# Designing a nanobody against a cyanobacterial carrier domain

The target is a carrier domain-containing protein from Cyanophyceae.

Target sequence: MTREKIQEKISQILLENLPNAHPEDLSDNIELYSLGLDSLNAVSIVLGLEEIFGFEFEMDEISHERFITMGNITQLIEEKIVKS

Starting nanobody, numbered sequentially along the chain: QVQLVESGGGLVQPGGSLRLSCAASGIDVSNFISGWYRQAPGKQRELVARSRIRRPASYADSVKGRFTISRDNDKSTVYLQMNSLKPEDTAVYYCNIVYFDPELGLWEQSWGQGTQVTVSS

This is the structural model for those sequences.
Amino acid sequence: MTREKIQEKISQILLENLPNAHPEDLSDNIELYSLGLDSLNAVSIVLGLEEIFGFEFEMDEISHERFITMGNITQLIEEKIVKS
Amino acid sequence: QVQLVESGGGLVQPGGSLRLSCAASGIDVSNFISGWYRQAPGKQRELVARSRIRRPASYADSVKGRFTISRDNDKSTVYLQMNSLKPEDTAVYYCNIVYFDPELGLWEQSWGQGTQVTVSS
């Protein structure tokens, strides 16, 4: 699966769950917090990504270092796909 | 401040049952992803059960059909019902949650102190 296809799927989940998200805002360095991430939609995003990619994140992967920007999430998903 | 308190562990005979509780304070149960981990002496901590808010929970293969994770929204409490217990289930069991703190703009992880489960005849 290409990086572009991965980011297309991530974008789908983000646009569905973040009130301030627009397609033109979704670059590698965008922080999900700036798009209206809150305690409830954050859970929905994690679970939505797991469903669309067909795997589960480890609990410690959902962290400030790995799960804050679109680029973070993309890299994490790339790693999980290669290892599967 | 989010705090987790596990309870319900103890000594039980093989084939017995226990229910572990994890009371979460300072956070609504719908605002976190929760799991139960266990660690036997000399072994790595392993995920046993993980809740999913709107989907069936996931389980380690070694406990499927025997363990059930659940929650009580009114009490902000997560449970692990353990049936048909085996000596190999002996471990310290930890409740774990992951959540996003919008005040800090950070993901946080919280662990309880653990509760011992011992399965022995």

All structures and binding outcomes here come from computational prediction, not from laboratory measurement.

## Step 1: Positions 34, 55 and 105

The nanobody receives asparagine in place of Ser34, lysine in place of Arg55 and serine in place of Gly105. Arg55, in CDR2, forms a salt bridge with the target's Glu51, while the other two only graze the target.

Computed binding is essentially unchanged, so the starting design stays. Lys55 still contacts Glu51 without the salt bridge, and Ser105 settles against the target's Tyr33. These small differences may cancel, or may simply matter little.

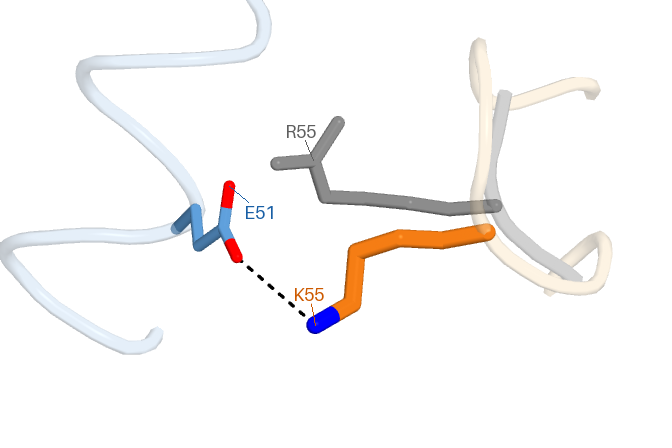
Lysine in place of Arg55 near Glu51, with the old side chain gray, the new one orange and the target's residues blue. These views use one predicted model apiece and draw its polar contacts as dashes; the discussion ignores those that don't recur across predictions.

## Step 2: Positions 29, 100 and 102

Next come asparagine in place of Val29, tyrosine in place of Phe100 and aspartate in place of Pro102. Val29 has no lasting contact. In CDR3, Phe100 lies against the target's Tyr33, Leu37, Asp38 and Ala42, and the backbone of Pro102 hydrogen-bonds to Tyr33.

The variant comes out ahead in the prediction and becomes the best design so far. Asp102 hydrogen-bonds to both the side chain and backbone of the target's Ser39. Asn29 also bonds to that serine, while the nanobody's Asn31 lets go, and Tyr100 trades Tyr33 for Ser39. A carboxylate suits the hydrogen-bond donors of this loop, which may explain the gain, though no substitution is isolated.

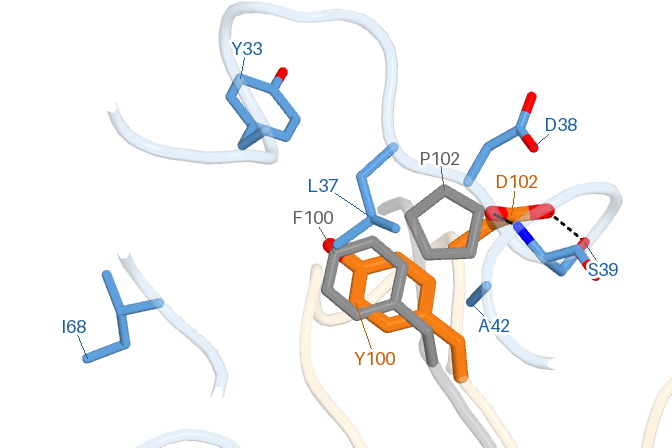
Tyrosine in place of Phe100 and aspartate in place of Pro102, with the target's Tyr33, Leu37, Asp38, Ser39 and Ala42.

## Step 3: Position 107

This step puts phenylalanine in place of Trp107, the CDR3 residue resting on the target's Ala42, Val43, Val46, Ile62 and Ser63.

The design ranks about level and is not kept. Phe107 gives up Val43 and Ser63 but reaches Phe67. Either aromatic ring seems able to cover this largely hydrophobic patch.

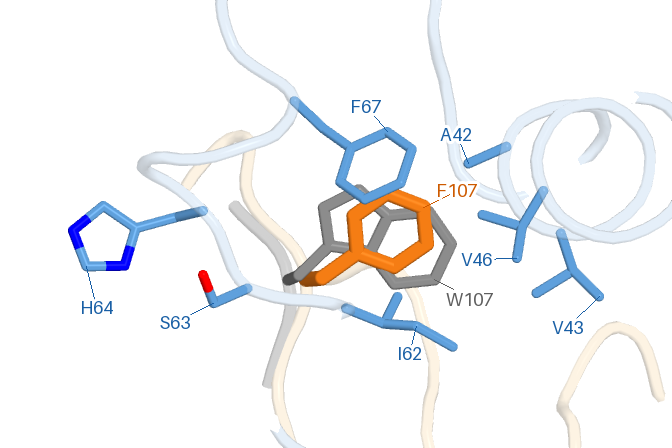
Phenylalanine in place of Trp107, among target residues including Ala42, Val46, Ile62 and Phe67.

## Step 4: Position 103

Serine goes in place of Glu103, a CDR3 residue with no persistent target contact.

Predicted binding holds steady, and the glutamate stays. Ser103 makes no lasting contact either, so the charge here probably matters little. The loss of the bond from Asn29 to the target's Ser39 brings no evident cost.

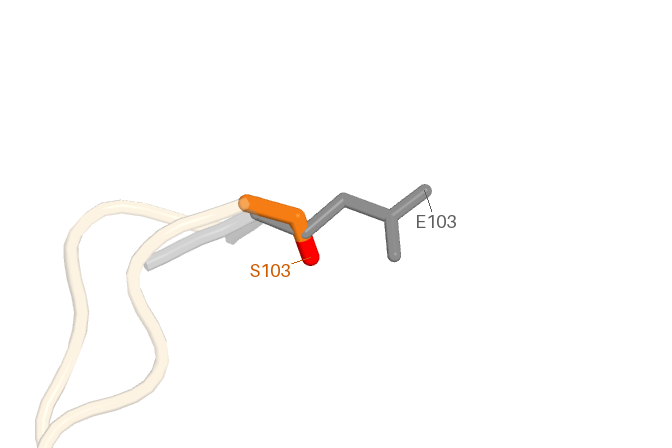
Serine in place of Glu103, with no target residue near enough to draw.

## Step 5: Positions 35, 58, 98 and 102

The substitutions are leucine in place of Gly35, alanine in place of Ser58, alanine in place of Val98 and phenylalanine in place of Asp102. On the target, Gly35 brushes Met59, Ser58 hydrogen-bonds to Glu56, Val98 contacts Met59 and Ile62, and Asp102 holds Ser39.

Computed binding goes down sharply, and the variant is dropped. The model cannot place it reliably, so there are no new contacts to read. Removing hydrogen-bonding groups, shrinking a hydrophobic contact and adding bulk at a glycine could each contribute.

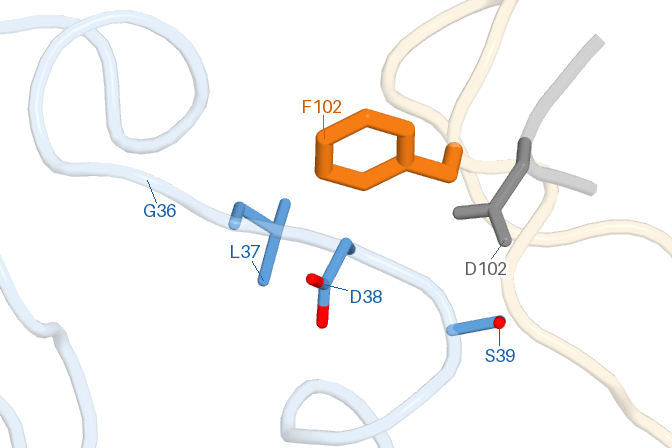
Phenylalanine in place of Asp102, laid onto the earlier design's pose beside the target's Leu37, Asp38 and Ser39.

## Step 6: Positions 50, 52, 55 and 58

CDR2 takes methionine in place of Arg50, leucine in place of Arg52, lysine in place of Arg55 and glutamate in place of Ser58. The arginines form salt bridges with the target's Glu50, Glu51 and Glu56. Arg50 also hydrogen-bonds to the backbone of its Phe57, and Ser58 to Glu56.

This variant ranks far lower and is set aside. Met50 and Leu52 keep only nonpolar contacts, with the target's Met59 and Leu47 respectively. Lys55 pairs with Glu50, and Glu58 sits close to the like-charged Glu56. Stripping positive charge and adding negative charge opposite an acidic surface is the likely trouble.

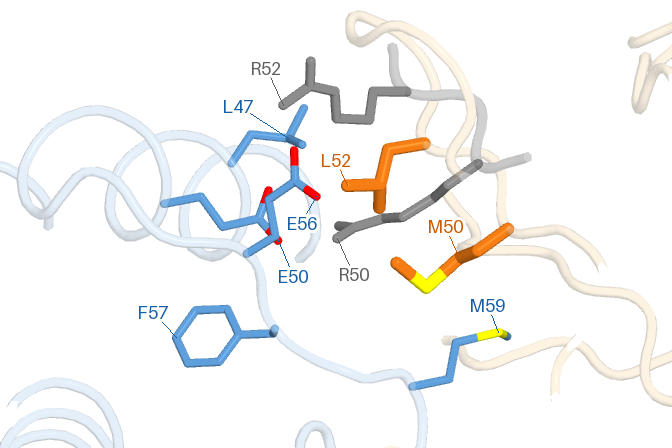
Methionine in place of Arg50 and leucine in place of Arg52, with the target's Leu47, Glu50, Glu56, Phe57 and Met59.

## Step 7: Positions 103, 105, 106 and 107

CDR3 receives serine in place of Glu103, histidine in place of Gly105, glycine in place of Leu106 and phenylalanine in place of Trp107. Glu103 is free of the target, Gly105 skims its His64, Leu106 leans on that histidine, and Trp107 covers the patch around Val46 and Ile62.

Together they are predicted to strengthen binding, and all four are carried forward. His105 lies against the target's Tyr33, and the backbones of His105 and Phe107 both hydrogen-bond to His64. The nanobody's Gln109 gains a bond to the backbone of Met59. Ser103 and Phe107 were each neutral alone, so the gain probably involves 105, 106 or the combination. Glycine's flexibility may let the loop settle closer.

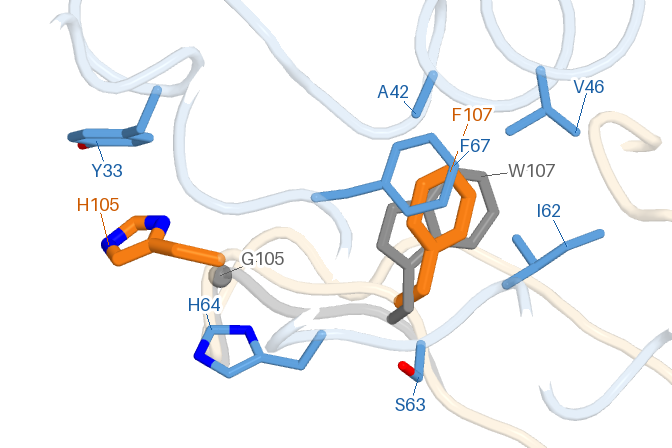
Phenylalanine in place of Trp107 and histidine in place of Gly105, with target residues including Tyr33, Val46, Ile62, His64 and Phe67.

## Step 8: Position 96

Here we have leucine in place of Asn96, at the base of CDR3 and only just within reach of the target's Met59.

The prediction hardly moves, and Asn96 is retained. Leu96 does make a fuller contact with Met59, but several nanobody residues already surround that methionine, so another may add little.

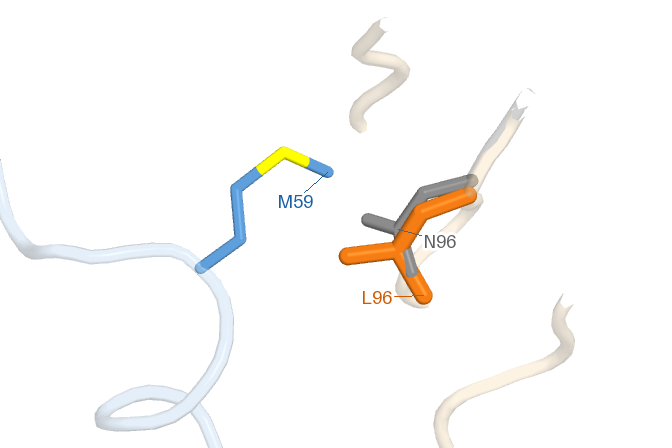
Leucine in place of Asn96, beside the target's Met59.

## Step 9: Positions 50, 98 and 100

This variant has phenylalanine in place of Arg50, glutamate in place of Val98 and proline in place of Tyr100. On the target, Arg50 bridges Glu50 and Glu56, Val98 touches Met59 and Ile62, and Tyr100 spans Leu37, Asp38, Ser39 and Ala42.

It falls far behind in the prediction and is discarded, with no dependable binding geometry. Each substitution is a plausible cause: one removes salt bridges, one points a charge at hydrophobic residues, and one exchanges a broad ring for a backbone constraint.

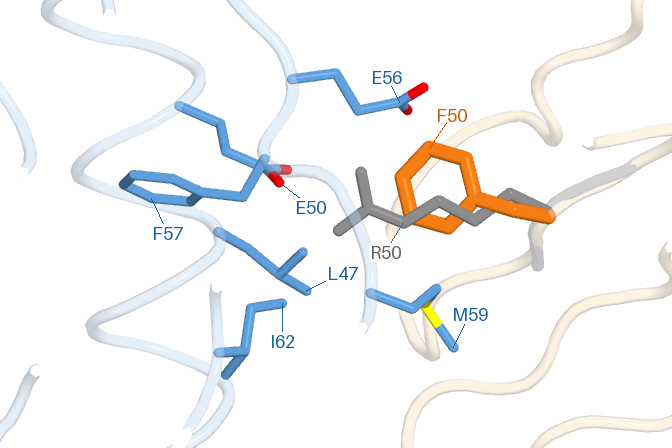
Phenylalanine in place of Arg50, laid onto the earlier design's pose near the target's Glu50, Glu56, Phe57 and Met59.

## Step 10: Position 33

CDR1 gets proline in place of Ile33, which nestles against the target's Val43, Leu47 and Met59.

This one substitution is predicted to weaken binding greatly, so Ile33 stays. Pro33 only grazes Met59 and Ile62. Nearby, Arg50 loses its salt bridge to the target's Glu56, and Arg52 and Arg55 leave Leu47. Proline probably both underfills the hydrophobic site and disturbs the neighboring loops.

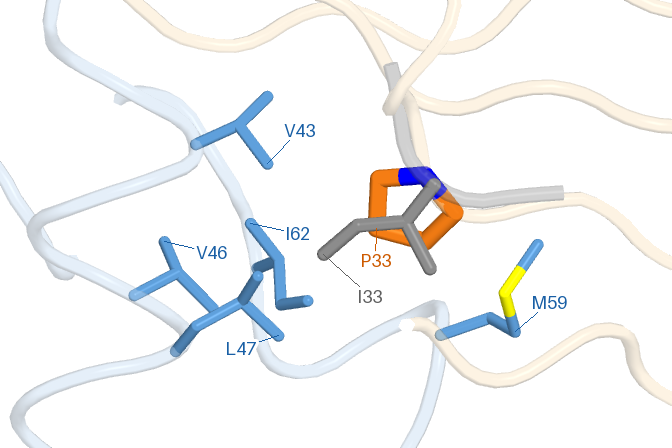
Proline in place of Ile33, with target residues including Val43, Leu47, Met59 and Ile62.

## Step 11: Positions 50, 97, 104 and 106

Now we see glutamine in place of Arg50, valine in place of Ile97, arginine in place of Leu104 and proline in place of Gly106. Arg50 engages the target's Glu50, Glu56, Phe57 and Met59. Ile97 is at the fringe of Met59, and the other two at the fringe of His64.

The result is far inferior by the score and is not adopted. Gln50 keeps only Met59. Pro106 contacts the target's Leu37 and His64, while Asp102 loses hold of Ser39 entirely, perhaps because proline reshapes CDR3. Either loss of polar contacts could explain the drop.

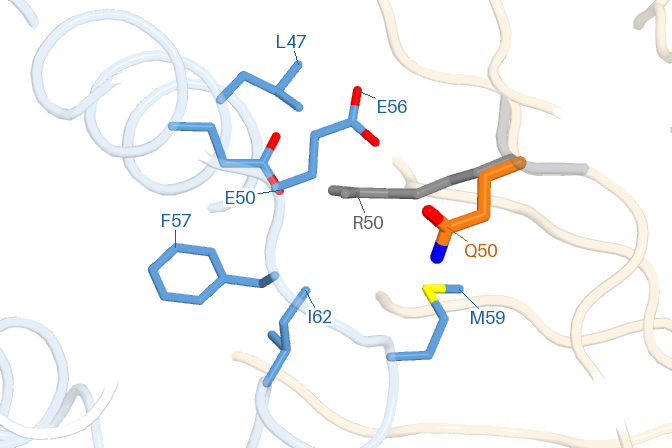
Glutamine in place of Arg50, near the target's Glu50, Glu56, Phe57 and Met59.

## Step 12: Positions 55, 102 and 107

The step combines lysine in place of Arg55, tyrosine in place of Asp102 and isoleucine in place of Phe107. On the target, Arg55 meets Leu47 and Glu51, Asp102 bonds to Ser39, and Phe107 covers Ala42, Val46, Ile62, Ser63 and Phe67.

Computed binding goes down, and the best design so far stands. Lys55 keeps the salt bridge but leaves Leu47. Tyr102 bonds to Ser39 but misses its backbone, and Ile107 no longer reaches Ile62 or Ser63. Since the step 1 variant tolerated Lys55, the CDR3 substitutions are the likelier cause.

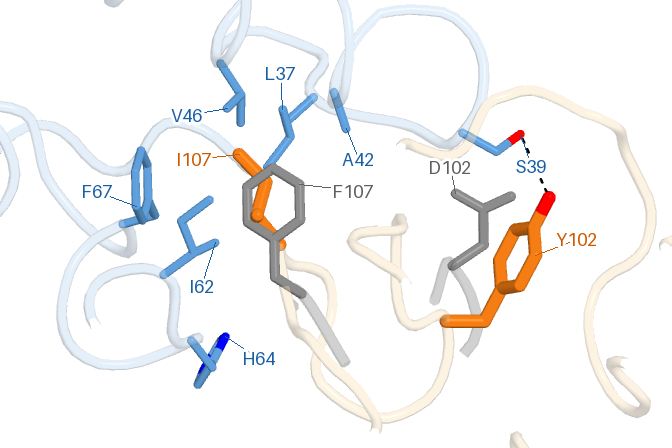
Isoleucine in place of Phe107 and tyrosine in place of Asp102, with target residues including Ser39, Ala42, Val46, Ile62 and Phe67.

## Step 13: Position 57

Glycine is tried in place of Ala57, a CDR2 residue that makes no regular contact with the target.

The two designs rank alike, and alanine remains. Gly57 also stays clear of the target. The bond from Gln109 to the target's Met59 disappears, suggesting that it contributes little.

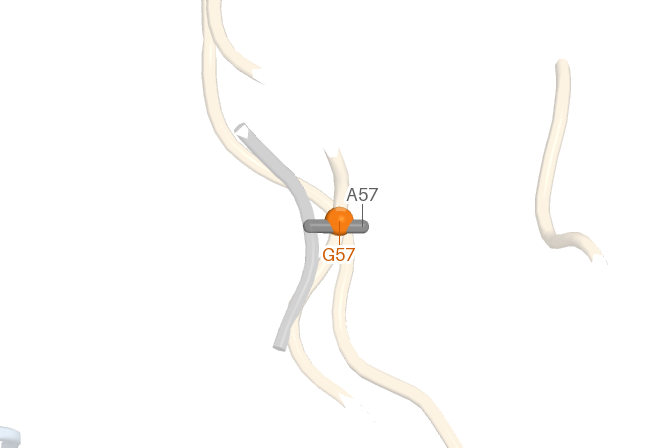
Glycine in place of Ala57, with no target residue close enough to show.

## Step 14: Positions 34, 52 and 100

The nanobody takes histidine in place of Ser34, histidine in place of Arg52 and serine in place of Tyr100. Ser34 brushes the target's Met59, Arg52 contacts Leu47 and pairs with Glu50, and Tyr100 lies across Leu37, Asp38, Ser39 and Ala42.

Computed binding goes down steeply, and none is kept. His34 remains marginal, and His52 keeps Leu47 without the salt bridge. Ser100 scarcely reaches the surface that tyrosine covered, making the missing ring a leading suspect, though not an isolated one.

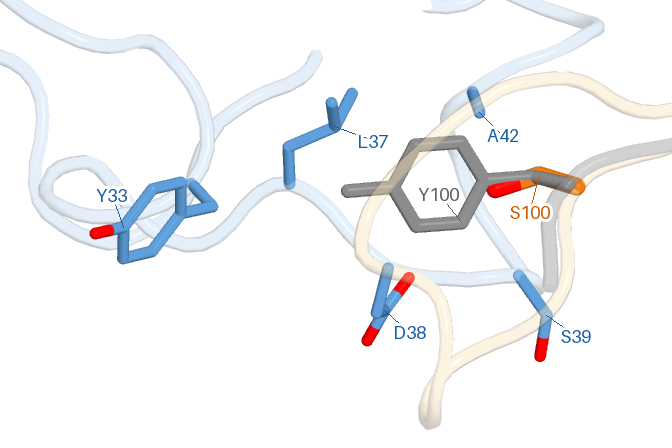
Serine in place of Tyr100, near the target's Leu37, Asp38, Ser39 and Ala42.

## Step 15: Position 52

This time the only substitution is alanine in place of Arg52, which touches the target's Leu47 and forms a salt bridge with Glu50.

The variant is superior by the score and becomes the best design so far. Ala52 keeps Leu47 and gives up the salt bridge, so the contacts do not explain the gain. Possibly a long, charged side chain is redundant beside Arg50, which already pairs with Glu50. Losing the charge at 52 is therefore unlikely to account for steps 6 and 14.

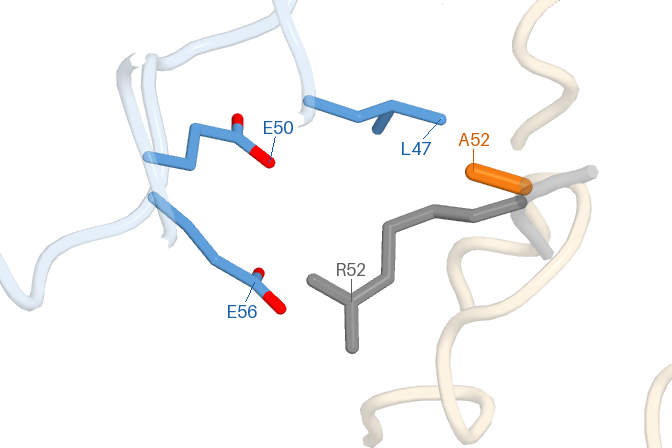
Alanine in place of Arg52, with the target's Leu47, Glu50 and Glu56.

## Step 16: Position 104

CDR3 gets glycine in place of Leu104, which only skims the target's His64.

There is no real change in computed binding, and leucine stays. Gly104 is equally peripheral, so this side chain appears to contribute little. Phe107 loses its backbone bond to His64 without apparent penalty.

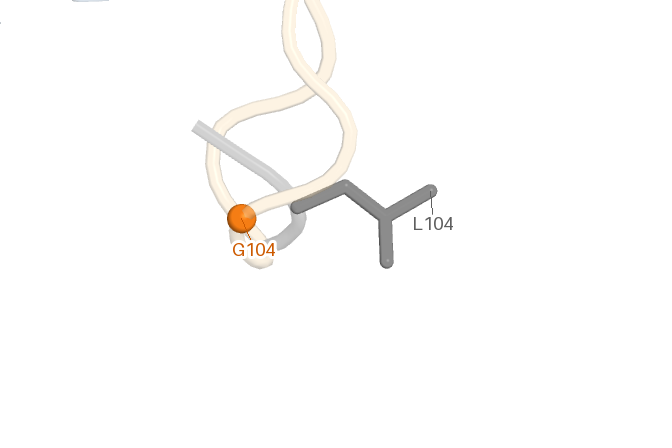
Glycine in place of Leu104, with no target residue within drawing range.

## Step 17: Position 32

Tyrosine goes in place of Phe32, a CDR1 residue in glancing contact with the target's Val43.

The prediction is a near tie, so Phe32 is retained. Tyr32 makes the same faint contact, and its hydroxyl apparently finds no partner on the target.

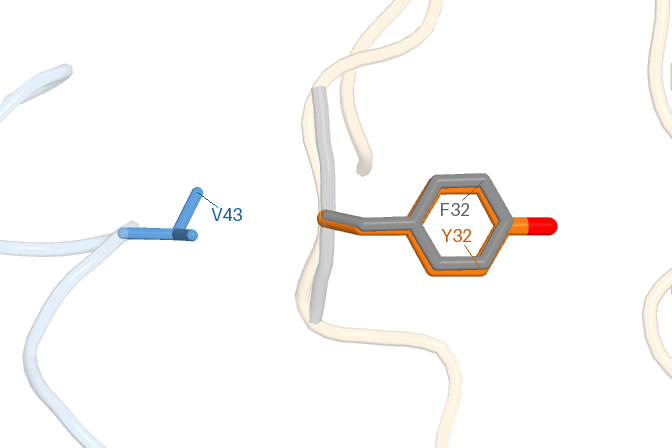
Tyrosine in place of Phe32, near the target's Val43.

## Step 18: Position 105

This step has arginine in place of His105, which rests on the target's Tyr33 and bonds to His64 through its backbone.

It ranks level with the best design so far and is not taken up. Arg105 preserves both contacts and adds a hydrogen bond to Tyr33, while Phe107 loses its bond to His64. Both side chains offer a flat group to the tyrosine, which may make them interchangeable.

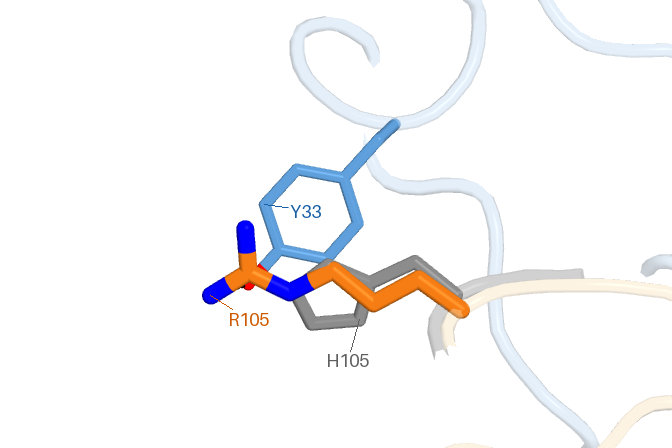
Arginine in place of His105, beside the target's Tyr33.

## Step 19: Positions 100, 104 and 107

The substitutions are histidine in place of Tyr100, serine in place of Leu104 and threonine in place of Phe107. On the target, Tyr100 covers the surface around Ser39, Leu104 grazes His64, and Phe107 fills the patch around Val46, Ile62 and Phe67.

The variant ranks much lower and is dropped. His100 keeps the tyrosine's partners and Ser104 remains peripheral. Thr107 bonds to His64 through its backbone but loses all the packing, and His105 loses its own bond there. The uncovered hydrophobic patch is the most likely cause.

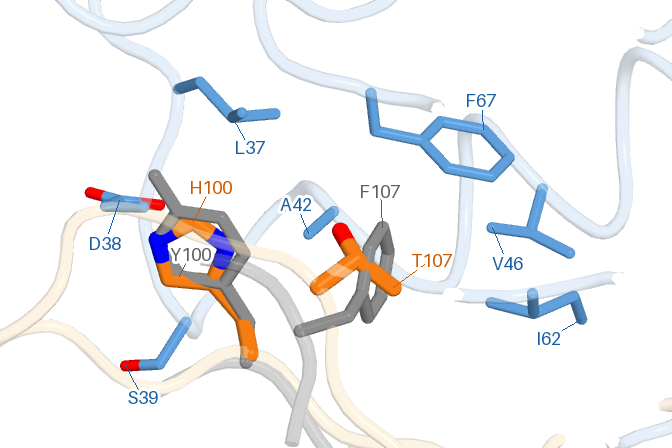
Threonine in place of Phe107 and histidine in place of Tyr100, with target residues including Leu37, Ser39, Ala42, Val46, Ile62 and Phe67.

## The best design

The best design overall comes from step 15 and also carries the substitutions of steps 2 and 7. It ranks far above the start, with a confidently predicted interface.

Final sequence: QVQLVESGGGLVQPGGSLRLSCAASGIDNSNFISGWYRQAPGKQRELVARSAIRRPASYADSVKGRFTISRDNDKSTVYLQMNSLKPEDTAVYYCNIVYYDDSLHGFEQSWGQGTQVTVSS

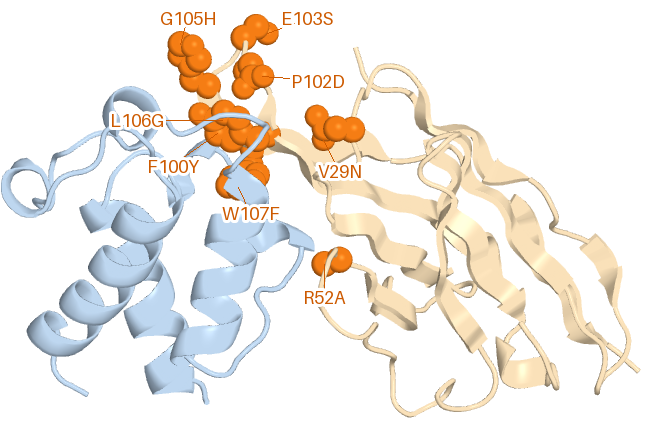
The final complex, with the target pale blue, the nanobody pale orange and the side chains that differ from the start as orange spheres.

## What the target wants from a binder

The predictions favor a well-filled hydrophobic center. The nanobody's Ile33 covers the target's Val43, Leu47 and Met59, supported at Met59 by Val98 and the framework's Tyr37. Position 107 does best with phenylalanine or tryptophan against Ala42, Val46 and Ile62.

Around that center, they favor an aromatic ring at 100 and aspartate at 102 for the target's Ser39 loop. They also favor histidine or arginine at 105 against the target's Tyr33, with glycine at 106 and the CDR3 backbone beside His64. On the acidic side, the favored arrangement is Arg50 facing the target's Glu50, Ser58 bonding to Glu56, and a small alanine at 52 against Leu47. Every variant lacking Arg50 fares far worse, though each carries other substitutions.

The clearest thing to avoid is proline at 33. Evidence from combined substitutions also argues against small or polar residues at 107, losing the ring at 100, and acidic residues at 58 or 98. The substitutions tried alone at 32, 57, 96, 103 and 104 leave predicted binding about where it was.